The target is a carrier domain-containing protein from Nocardia terpenica, possibly just one domain of it: MFDIVADKTGYPTDMLEPGMEMEADLGVDSIKRVEIMSAMRDRYPAVGEVPMEEIGEIRTLGEITDFLARYGGGAGTAGVDAAPKA

The starting binder is an antibody Fv with a heavy and a light chain: VH: QVQLVQSGAEVKKPGSSVKVSCKASGGSFNNYLVSWVRQAPGQGLEWMGGILPSLGIINYAQKFQGRVTITADESTSTAYMELSSLRSEDTAVYYCARRRSTTRFRKEEEEEDYDIWGQGTTVTVSS VL: QSALTQPASVSASPGQSITISCTGTSSDIGGNSDVSWYQQHPGKAPKLLIFDASRRPSGVSHRFSGSKSGNTASLTISGLQAEDEADYYCASLTRNLREVFGTGTKVTVL

A model of the two together, with the target as the first chain:
Amino acid sequence: MFDIVADKTGYPTDMLEPGMEMEADLGVDSIKRVEIMSAMRDRYPAVGEVPMEEIGEIRTLGEITDFLARYGGGAGTAGVDAAPKA
Amino acid sequence: QVQLVQSGAEVKKPGSSVKVSCKASGGSFNNYLVSWVRQAPGQGLEWMGGILPSLGIINYAQKFQGRVTITADESTSTAYMELSSLRSEDTAVYYCARRRSTTRFRKEEEEEDYDIWGQGTTVTVSS
Amino acid sequence: QSALTQPASVSASPGQSITISCTGTSSDIGGNSDVSWYQQHPGKAPKLLIFDASRRPSGVSHRFSGSKSGNTASLTISGLQAEDEADYYCASLTRNLREVFGTGTKVTVL
């Protein structure tokens, strides 16, 4: 996941942390942020279409992870982010 | 060296439509945000909408929702804005502009072509 | 979506400095770094002076500087010259890729 951010921004992957804000900490502009989110959706095609309003609310790298889990792993049939079953 | 070349001036009657073209000569719109901005005589700049063609994202200003259609043809490097149901208040100069993305803290060199504007297209709506 | 608020006009003598304010909300100016300033002479397309709140494109005079604090962006023109007499617009590209222009400021060089 952070490899896409590194590719689009030029930062080394090992410098990226979940608490970092894309704009304030990494200097990502609004167009670049949308490009990053689109690349994330292409990598994780189980994610449905993303409303522009939700893309606009994403600020941190950790929020990208949360976003992908909410839209990509919610079905549970592939077991990507499914909780362990007892 | 890239220029945005817009179609010529138009005189239209109320109730008709106008379609303005914007060609990226010496470049493309791939990976650029294309914005359409108008300016009525003696007035300020007013955003109408935009398109990010590489991602298929289109946004319209609420004021123009339902009357404006923005498209791009990547094979000809041309963007279009069509405004329907024209009124006299739509008399304005219509601009296209191309803007690229940046990573603010990771810039290697500032470039002259970050933001490029077309020459403007005068649309006059008169009865 | 409301236009960003700018003073309608500002005037000063050659050699003086002026500052033009641009006030919005947390959803535009306050919420992102994508603030631009444009200069427009009569009959011409707008020309970019400042992007990302404070960066100058190549070829733009160092007399132009930009800053942002909270919901307000500012353009400063130092060493005012006759050719600086023009209209000036701020703009913000929001996080949803929507653009908001300021109301515009006419600068008069006395």

The site centers on the target's loop residues G27, V28 and D29 and the helical stretch after them, from S30 to S38, where hydrophobic I31 and V34 sit among charged K32, R33 and E35. T9, E23, M52, G56 and R59 lie around the edges. Binder residues are always labeled heavy or light and numbered sequentially along each chain, while unlabeled residues belong to the target. All structures and binding effects here are computed, and none has been measured. Each step makes replacements in the template, the best design up to that point.

What does heavy T102->W do in CDR-H3? It ranks higher than the start and becomes the template. Threonine hydrogen bonds to D29 through both its backbone and its hydroxyl. Tryptophan keeps the backbone bonds and lays its ring against D29. The broader contact probably outweighs the missing hydroxyl, even though light D34 also loses a hydrogen bond to S30.

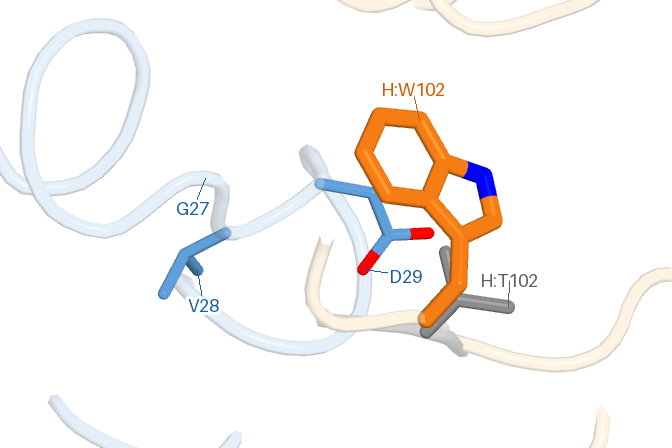
Heavy T102->W beside G27, V28 and D29, with the old side chain in gray, the new one in orange and target residues in blue. Each close-up shows one of several predicted models, with close polar atoms joined by dashes; the description keeps to bonds found in a majority of the models.

How does heavy R99->I fare in the same loop? It scores below the template. Arginine only grazes I31, and isoleucine makes a fuller hydrophobic contact. Farther along the loop, however, heavy F105 moves from L26 and G27 to G10, and heavy R106 loses its hydrogen bond to the G10 backbone. The arginine may matter more for loop shape than for direct contact.

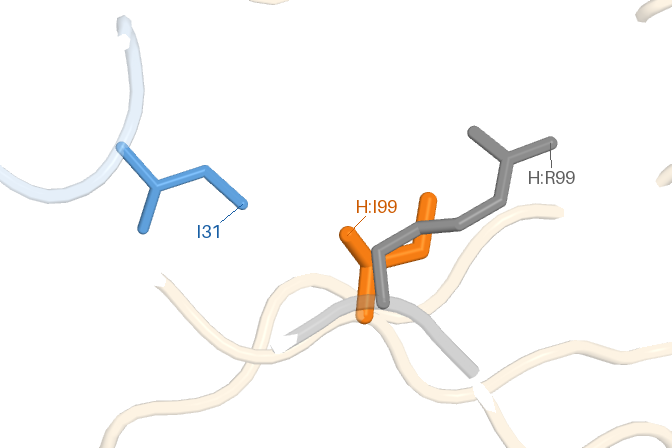
Heavy R99->I next to I31.

What happens with light R95->S, in CDR-L3? The result is a predicted loss. Arginine stretches across E23, R33, G56 and R59 and forms a salt bridge with E23. Serine hydrogen bonds to the G56 backbone and keeps the backbone bond to R33, but gives up the bridge and the broad contact. Removing a positive charge near R33 and R59 apparently does not repay that.

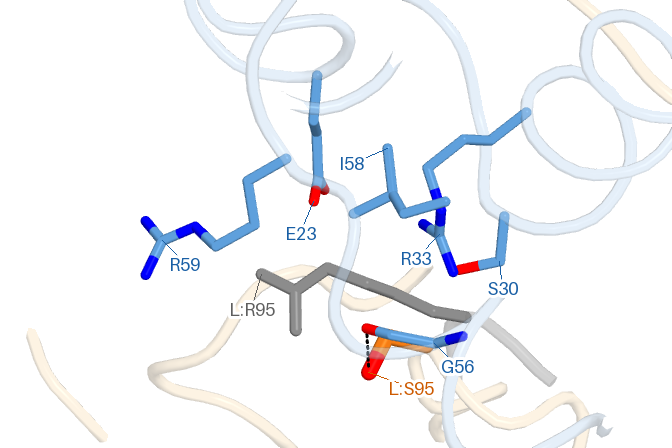
Light R95->S with E23, R33, G56 and R59 nearby.

What about heavy L52->Y, in CDR-H2? This design is expected to be a stronger binder and takes over as the template. Leucine hardly reaches I31, whereas tyrosine rests against I31 and E35 and hydrogen bonds to E35, at the cost of heavy L55's contact with V34. A ring tipped with a hydroxyl seems well matched to a hydrophobic residue beside an acidic one.

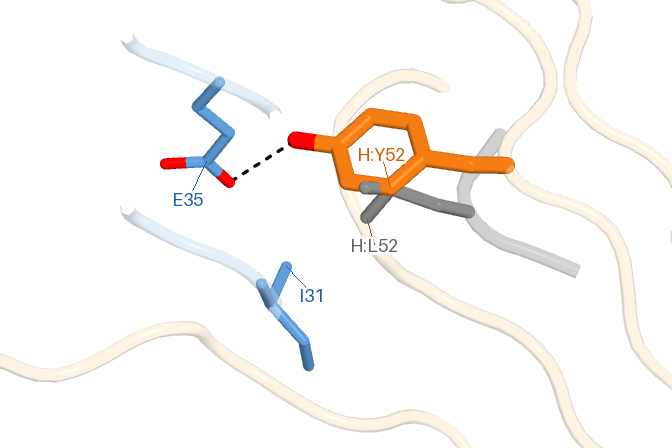
Heavy L52->Y alongside I31 and E35.

Does heavy F105->Y, in CDR-H3, change the picture? It ranks about level with the template, which stays. Tyrosine keeps phenylalanine's contacts with L26 and G27 and adds Y11, but its hydroxyl finds no hydrogen bond on the target.

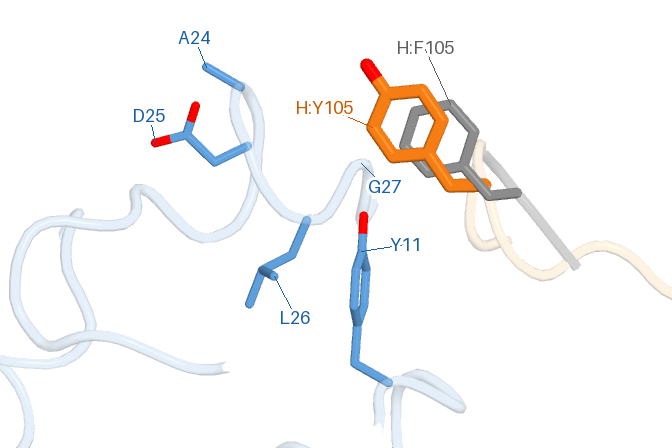
Heavy F105->Y near Y11, L26 and G27.

Where does light R95->F land? It is predicted to destabilize the complex. In this template arginine lies along R33, G56 and R59, with hydrogen bonds to R33 and the G56 backbone. Phenylalanine touches only G56 and E57 and makes neither bond. Bulk alone seems a poor substitute for a long, flexible, polar side chain.

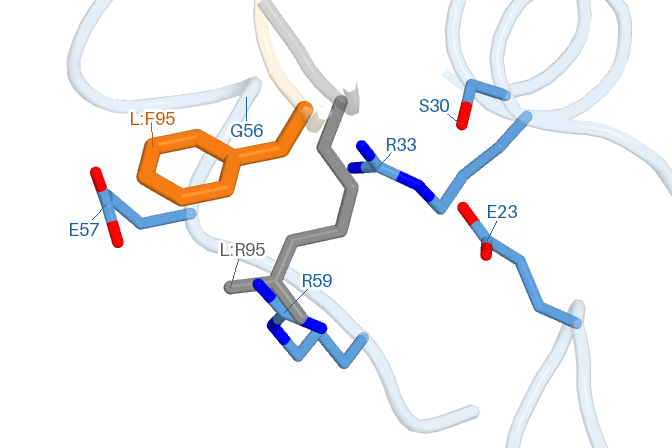
Light R95->F among R33, G56, E57 and R59.

And heavy F105->Q? There is no clear predicted change, so phenylalanine remains. Glutamine leaves L26 and G27 for Y11, while heavy T103 picks up V28 and K32 and heavy R106 bonds to the D7 backbone. The loop seems able to trade one set of contacts for another here.

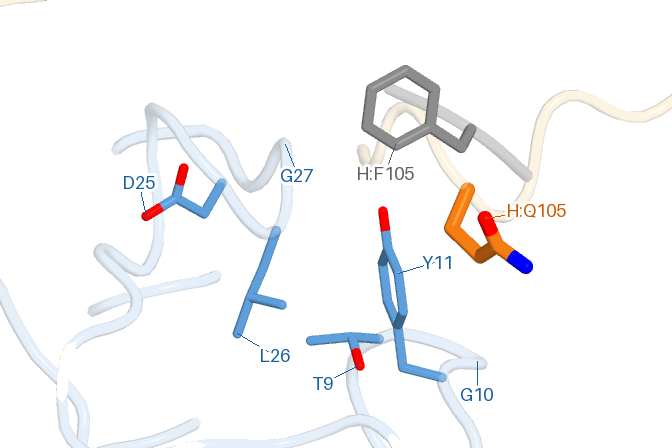
Heavy F105->Q with Y11, L26 and G27.

What comes of heavy T103->S + light D34->T, in CDR-H3 and CDR-L1? The pair gives a predicted gain, and both are carried forward. Heavy T103 leans on T9, while serine hydrogen bonds to the T9 backbone and nestles against V28 and K32. Light D34 holds a negative charge close to D29. Threonine removes it, contacts D29 and S30, and bonds to both the backbone and side chain of S30. Less repulsion and better hydrogen bonding are plausible reasons, but the credit cannot be divided between the replacements.

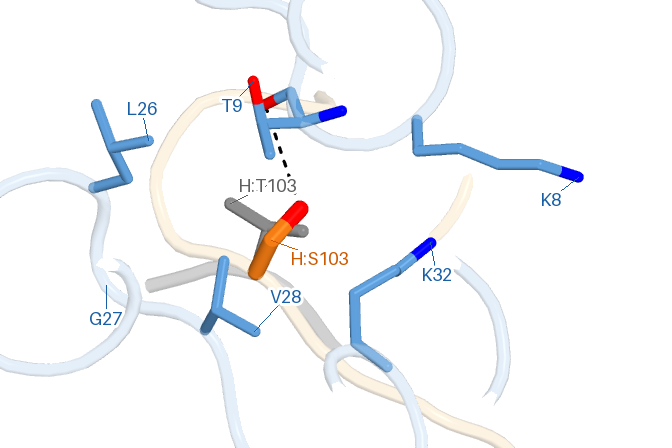
Heavy T103->S near T9, V28 and K32.

How does heavy S103->N + light R95->S compare? It ranks lower. Asparagine keeps the bond to the T9 backbone and the contact with V28, touching T9 in place of K32. Serine at light 95 holds on to G56 but lets go of R33 and R59. CDR-L1 also loses hydrogen bonds from light G31 to R59, light N32 to S30 and light S33 to E23.

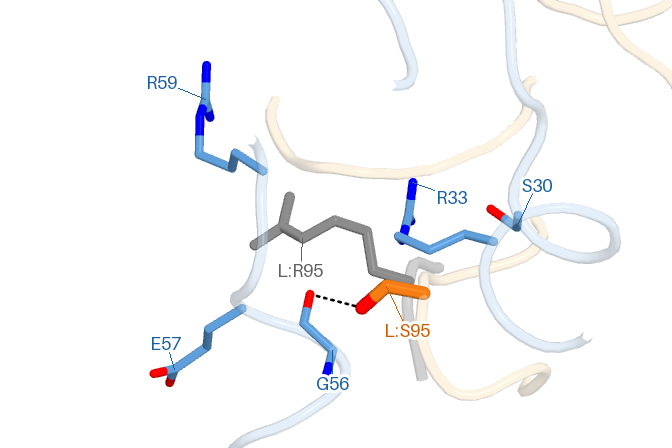
Light R95->S beside R33, G56 and R59.

What does light R95->S do alone in this template? It too is expected to be a weaker binder. Serine again keeps only G56, and the same CDR-L1 bonds disappear. This replacement is therefore enough to cause a predicted loss, which leaves the effect of asparagine at heavy 103 unsettled.

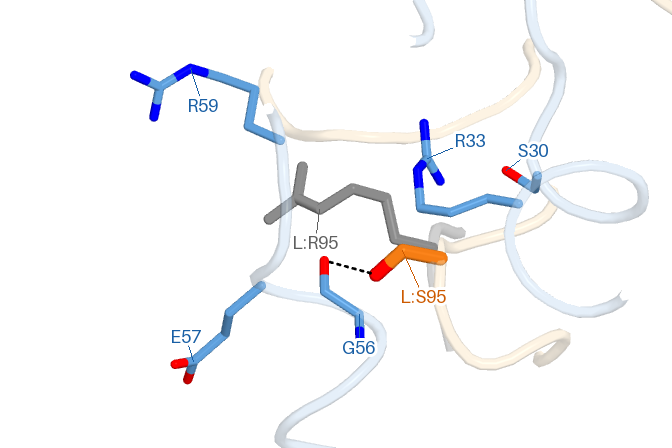
Light R95->S with S30, R33, G56, E57 and R59.

What is the effect of heavy R100->G + heavy W102->S, both in CDR-H3? The design scores far below the template. Position 100 only brushes D29 and I31 with either residue. Serine at heavy 102 keeps the backbone bonds to D29 and adds one from its hydroxyl, but loses the contact tryptophan now makes with G27. These modest changes do not explain so large a drop, though glycine may loosen the loop.

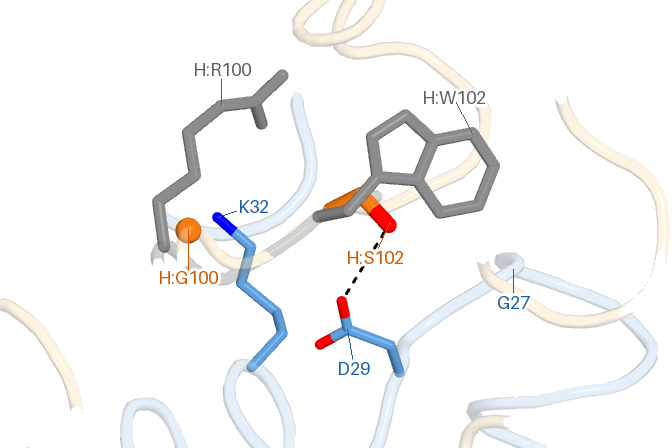
Heavy R100->G + heavy W102->S near G27, D29 and K32.

How does heavy Y52->F turn out? It brings a predicted loss. Phenylalanine still sits against I31 and E35 but cannot hydrogen bond to E35. The CDR-L1 bonds to R59, S30 and E23 also go, far from the replacement. Since the side chains differ only by a hydroxyl, that group probably accounts for part of tyrosine's advantage.

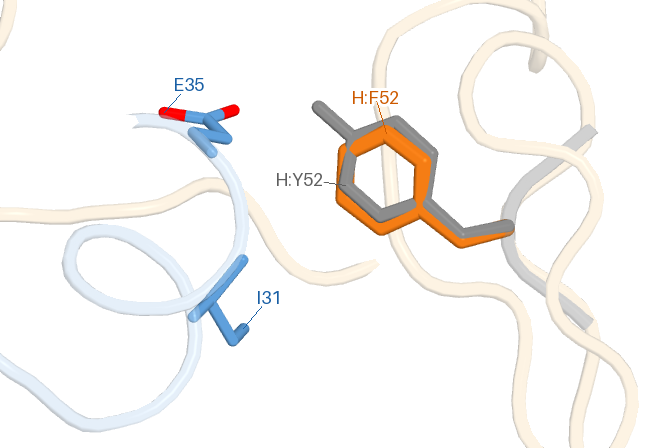
Heavy Y52->F against I31 and E35.

What follows from heavy S101->H + heavy R104->L, in CDR-H3? This pair is expected to be a much weaker binder. Serine hydrogen bonds to both K32 and E35, while histidine stays against I31 and K32 and makes neither bond. Leucine keeps arginine's backbone bond with G27 but loses the packing there. The serine's bonds look like the greater sacrifice, although neither replacement is tested alone.

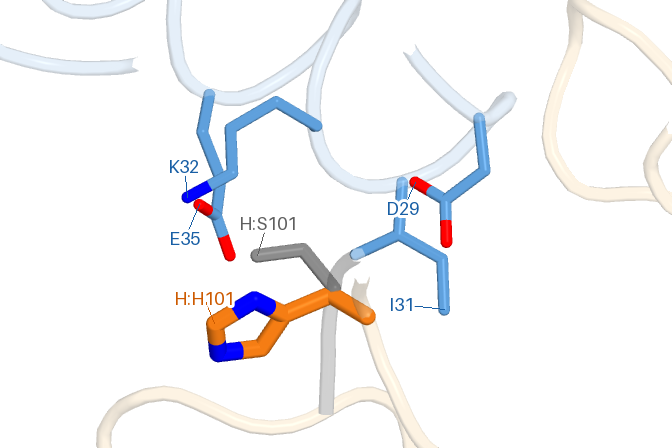
Heavy S101->H amid D29, I31, K32 and E35.

Where does heavy W102->S rank by itself? Lower than the template, though without the steep fall seen when heavy R100->G accompanies it. Serine bonds to D29 but leaves G27, and its neighbors slip: heavy S103 from K32, heavy R104 from the G27 backbone and heavy F105 from L26. The large ring may help seat the whole loop. The comparison also suggests that glycine at heavy 100 carries a cost of its own.

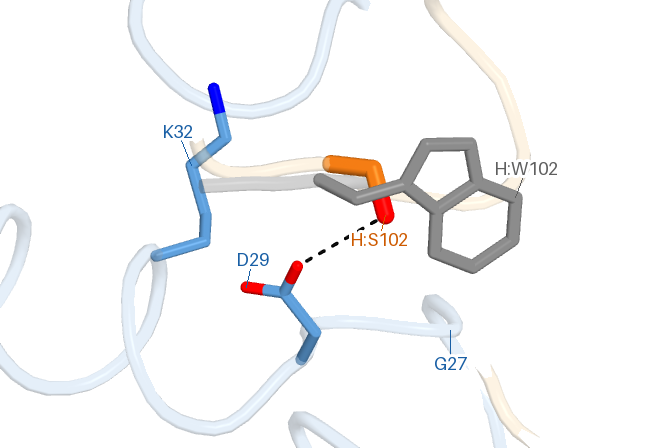
Heavy W102->S by G27, D29 and K32.

What about heavy L55->G + light T34->F, in CDR-H2 and CDR-L1? Together they are predicted to destabilize the complex. Glycine gains a backbone bond to R41 but surrenders leucine's contacts with E35 and S38. Phenylalanine touches D29 but loses threonine's hydrogen bonds to S30, and heavy Y52 loses its bond to E35. Either replacement could be responsible.

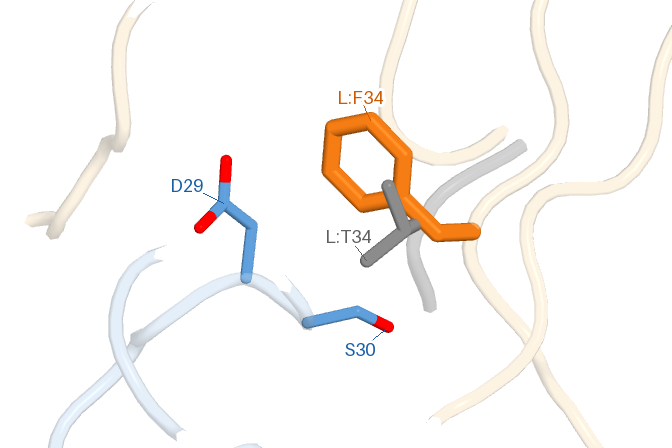
Light T34->F next to D29 and S30.

How does heavy W102->S + heavy F105->N fare? The predicted loss is large. Serine loses G27 and the backbone-to-backbone bond with D29. Asparagine leaves G10, Y11 and L26 to touch T9 and bond to the D7 backbone. The pose shifts, with heavy S101 turning from K32 and E35 to D29 and heavy Y52 coming off I31. Glutamine is tolerated at heavy 105 with tryptophan present, so the trouble may lie in removing both rings or in asparagine itself.

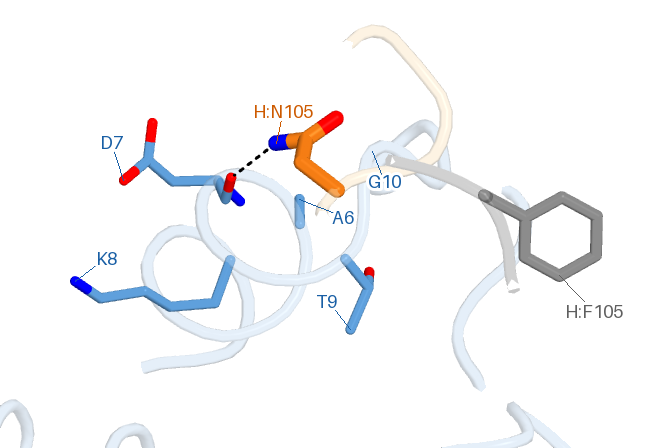
Heavy F105->N near D7, T9 and G10, with the old binder laid onto the new pose.

What does heavy R104->Q + light R95->Q do? It scores below the template. At heavy 104, glutamine preserves both the packing and the backbone bond with G27. At light 95 it keeps G56 but loses R33 and R59, much as serine does, which makes the light replacement the likelier cause.

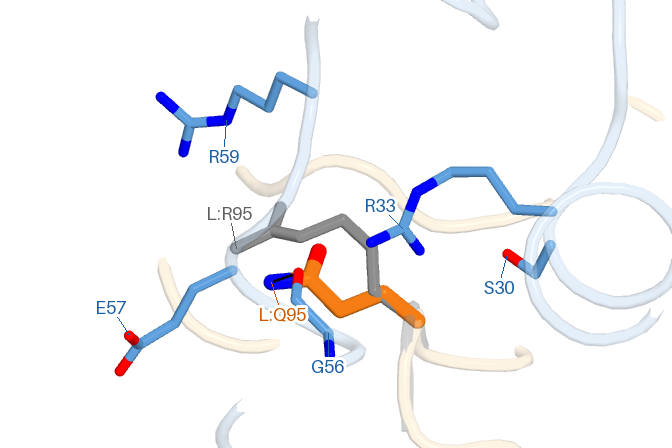
Light R95->Q among R33, G56 and R59.

The best design overall carries heavy L52->Y + heavy T102->W + heavy T103->S + light D34->T. It ranks far higher than the start, and its interface is predicted with confidence.

Its sequences are: VH: QVQLVQSGAEVKKPGSSVKVSCKASGGSFNNYLVSWVRQAPGQGLEWMGGIYPSLGIINYAQKFQGRVTITADESTSTAYMELSSLRSEDTAVYYCARRRSWSRFRKEEEEEDYDIWGQGTTVTVSS VL: QSALTQPASVSASPGQSITISCTGTSSDIGGNSTVSWYQQHPGKAPKLLIFDASRRPSGVSHRFSGSKSGNTASLTISGLQAEDEADYYCASLTRNLREVFGTGTKVTVL

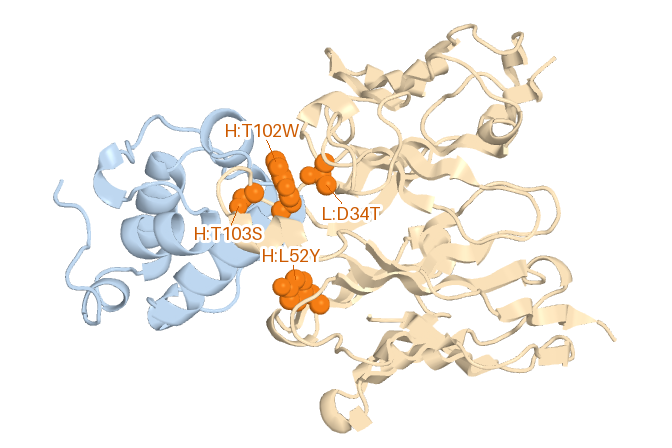
The final complex, with the target in pale blue, the binder in pale orange and side chains that differ from the start as orange spheres.

The predictions favor a binder that surrounds I31 with hydrophobic side chains and supplies hydrogen bonds to its polar neighbors. Heavy L33, heavy Y52, light L93 and light L97 cover I31, and tyrosine at heavy 52 also offers a hydroxyl to E35. CDR-H3 follows the target's G27 to D29 loop with backbone hydrogen bonds and does best with a large aromatic at heavy 102. Small hydroxyl side chains appear to suit heavy 101, between K32 and E35, heavy 103, by T9, and light 34, at S30, though the evidence comes from paired replacements. Light 95 favors arginine's long reach across R33, G56 and R59 despite the like charges nearby, while heavy 105 accepts phenylalanine, tyrosine or glutamine.

The same predictions argue against serine or phenylalanine at light 95, shrinking heavy W102 and removing the hydroxyl of heavy Y52. More tentatively, they disfavor an acid or a bulky ring at light 34, and replacing heavy R99 or R100, which touch the target only lightly but may keep CDR-H3 in shape.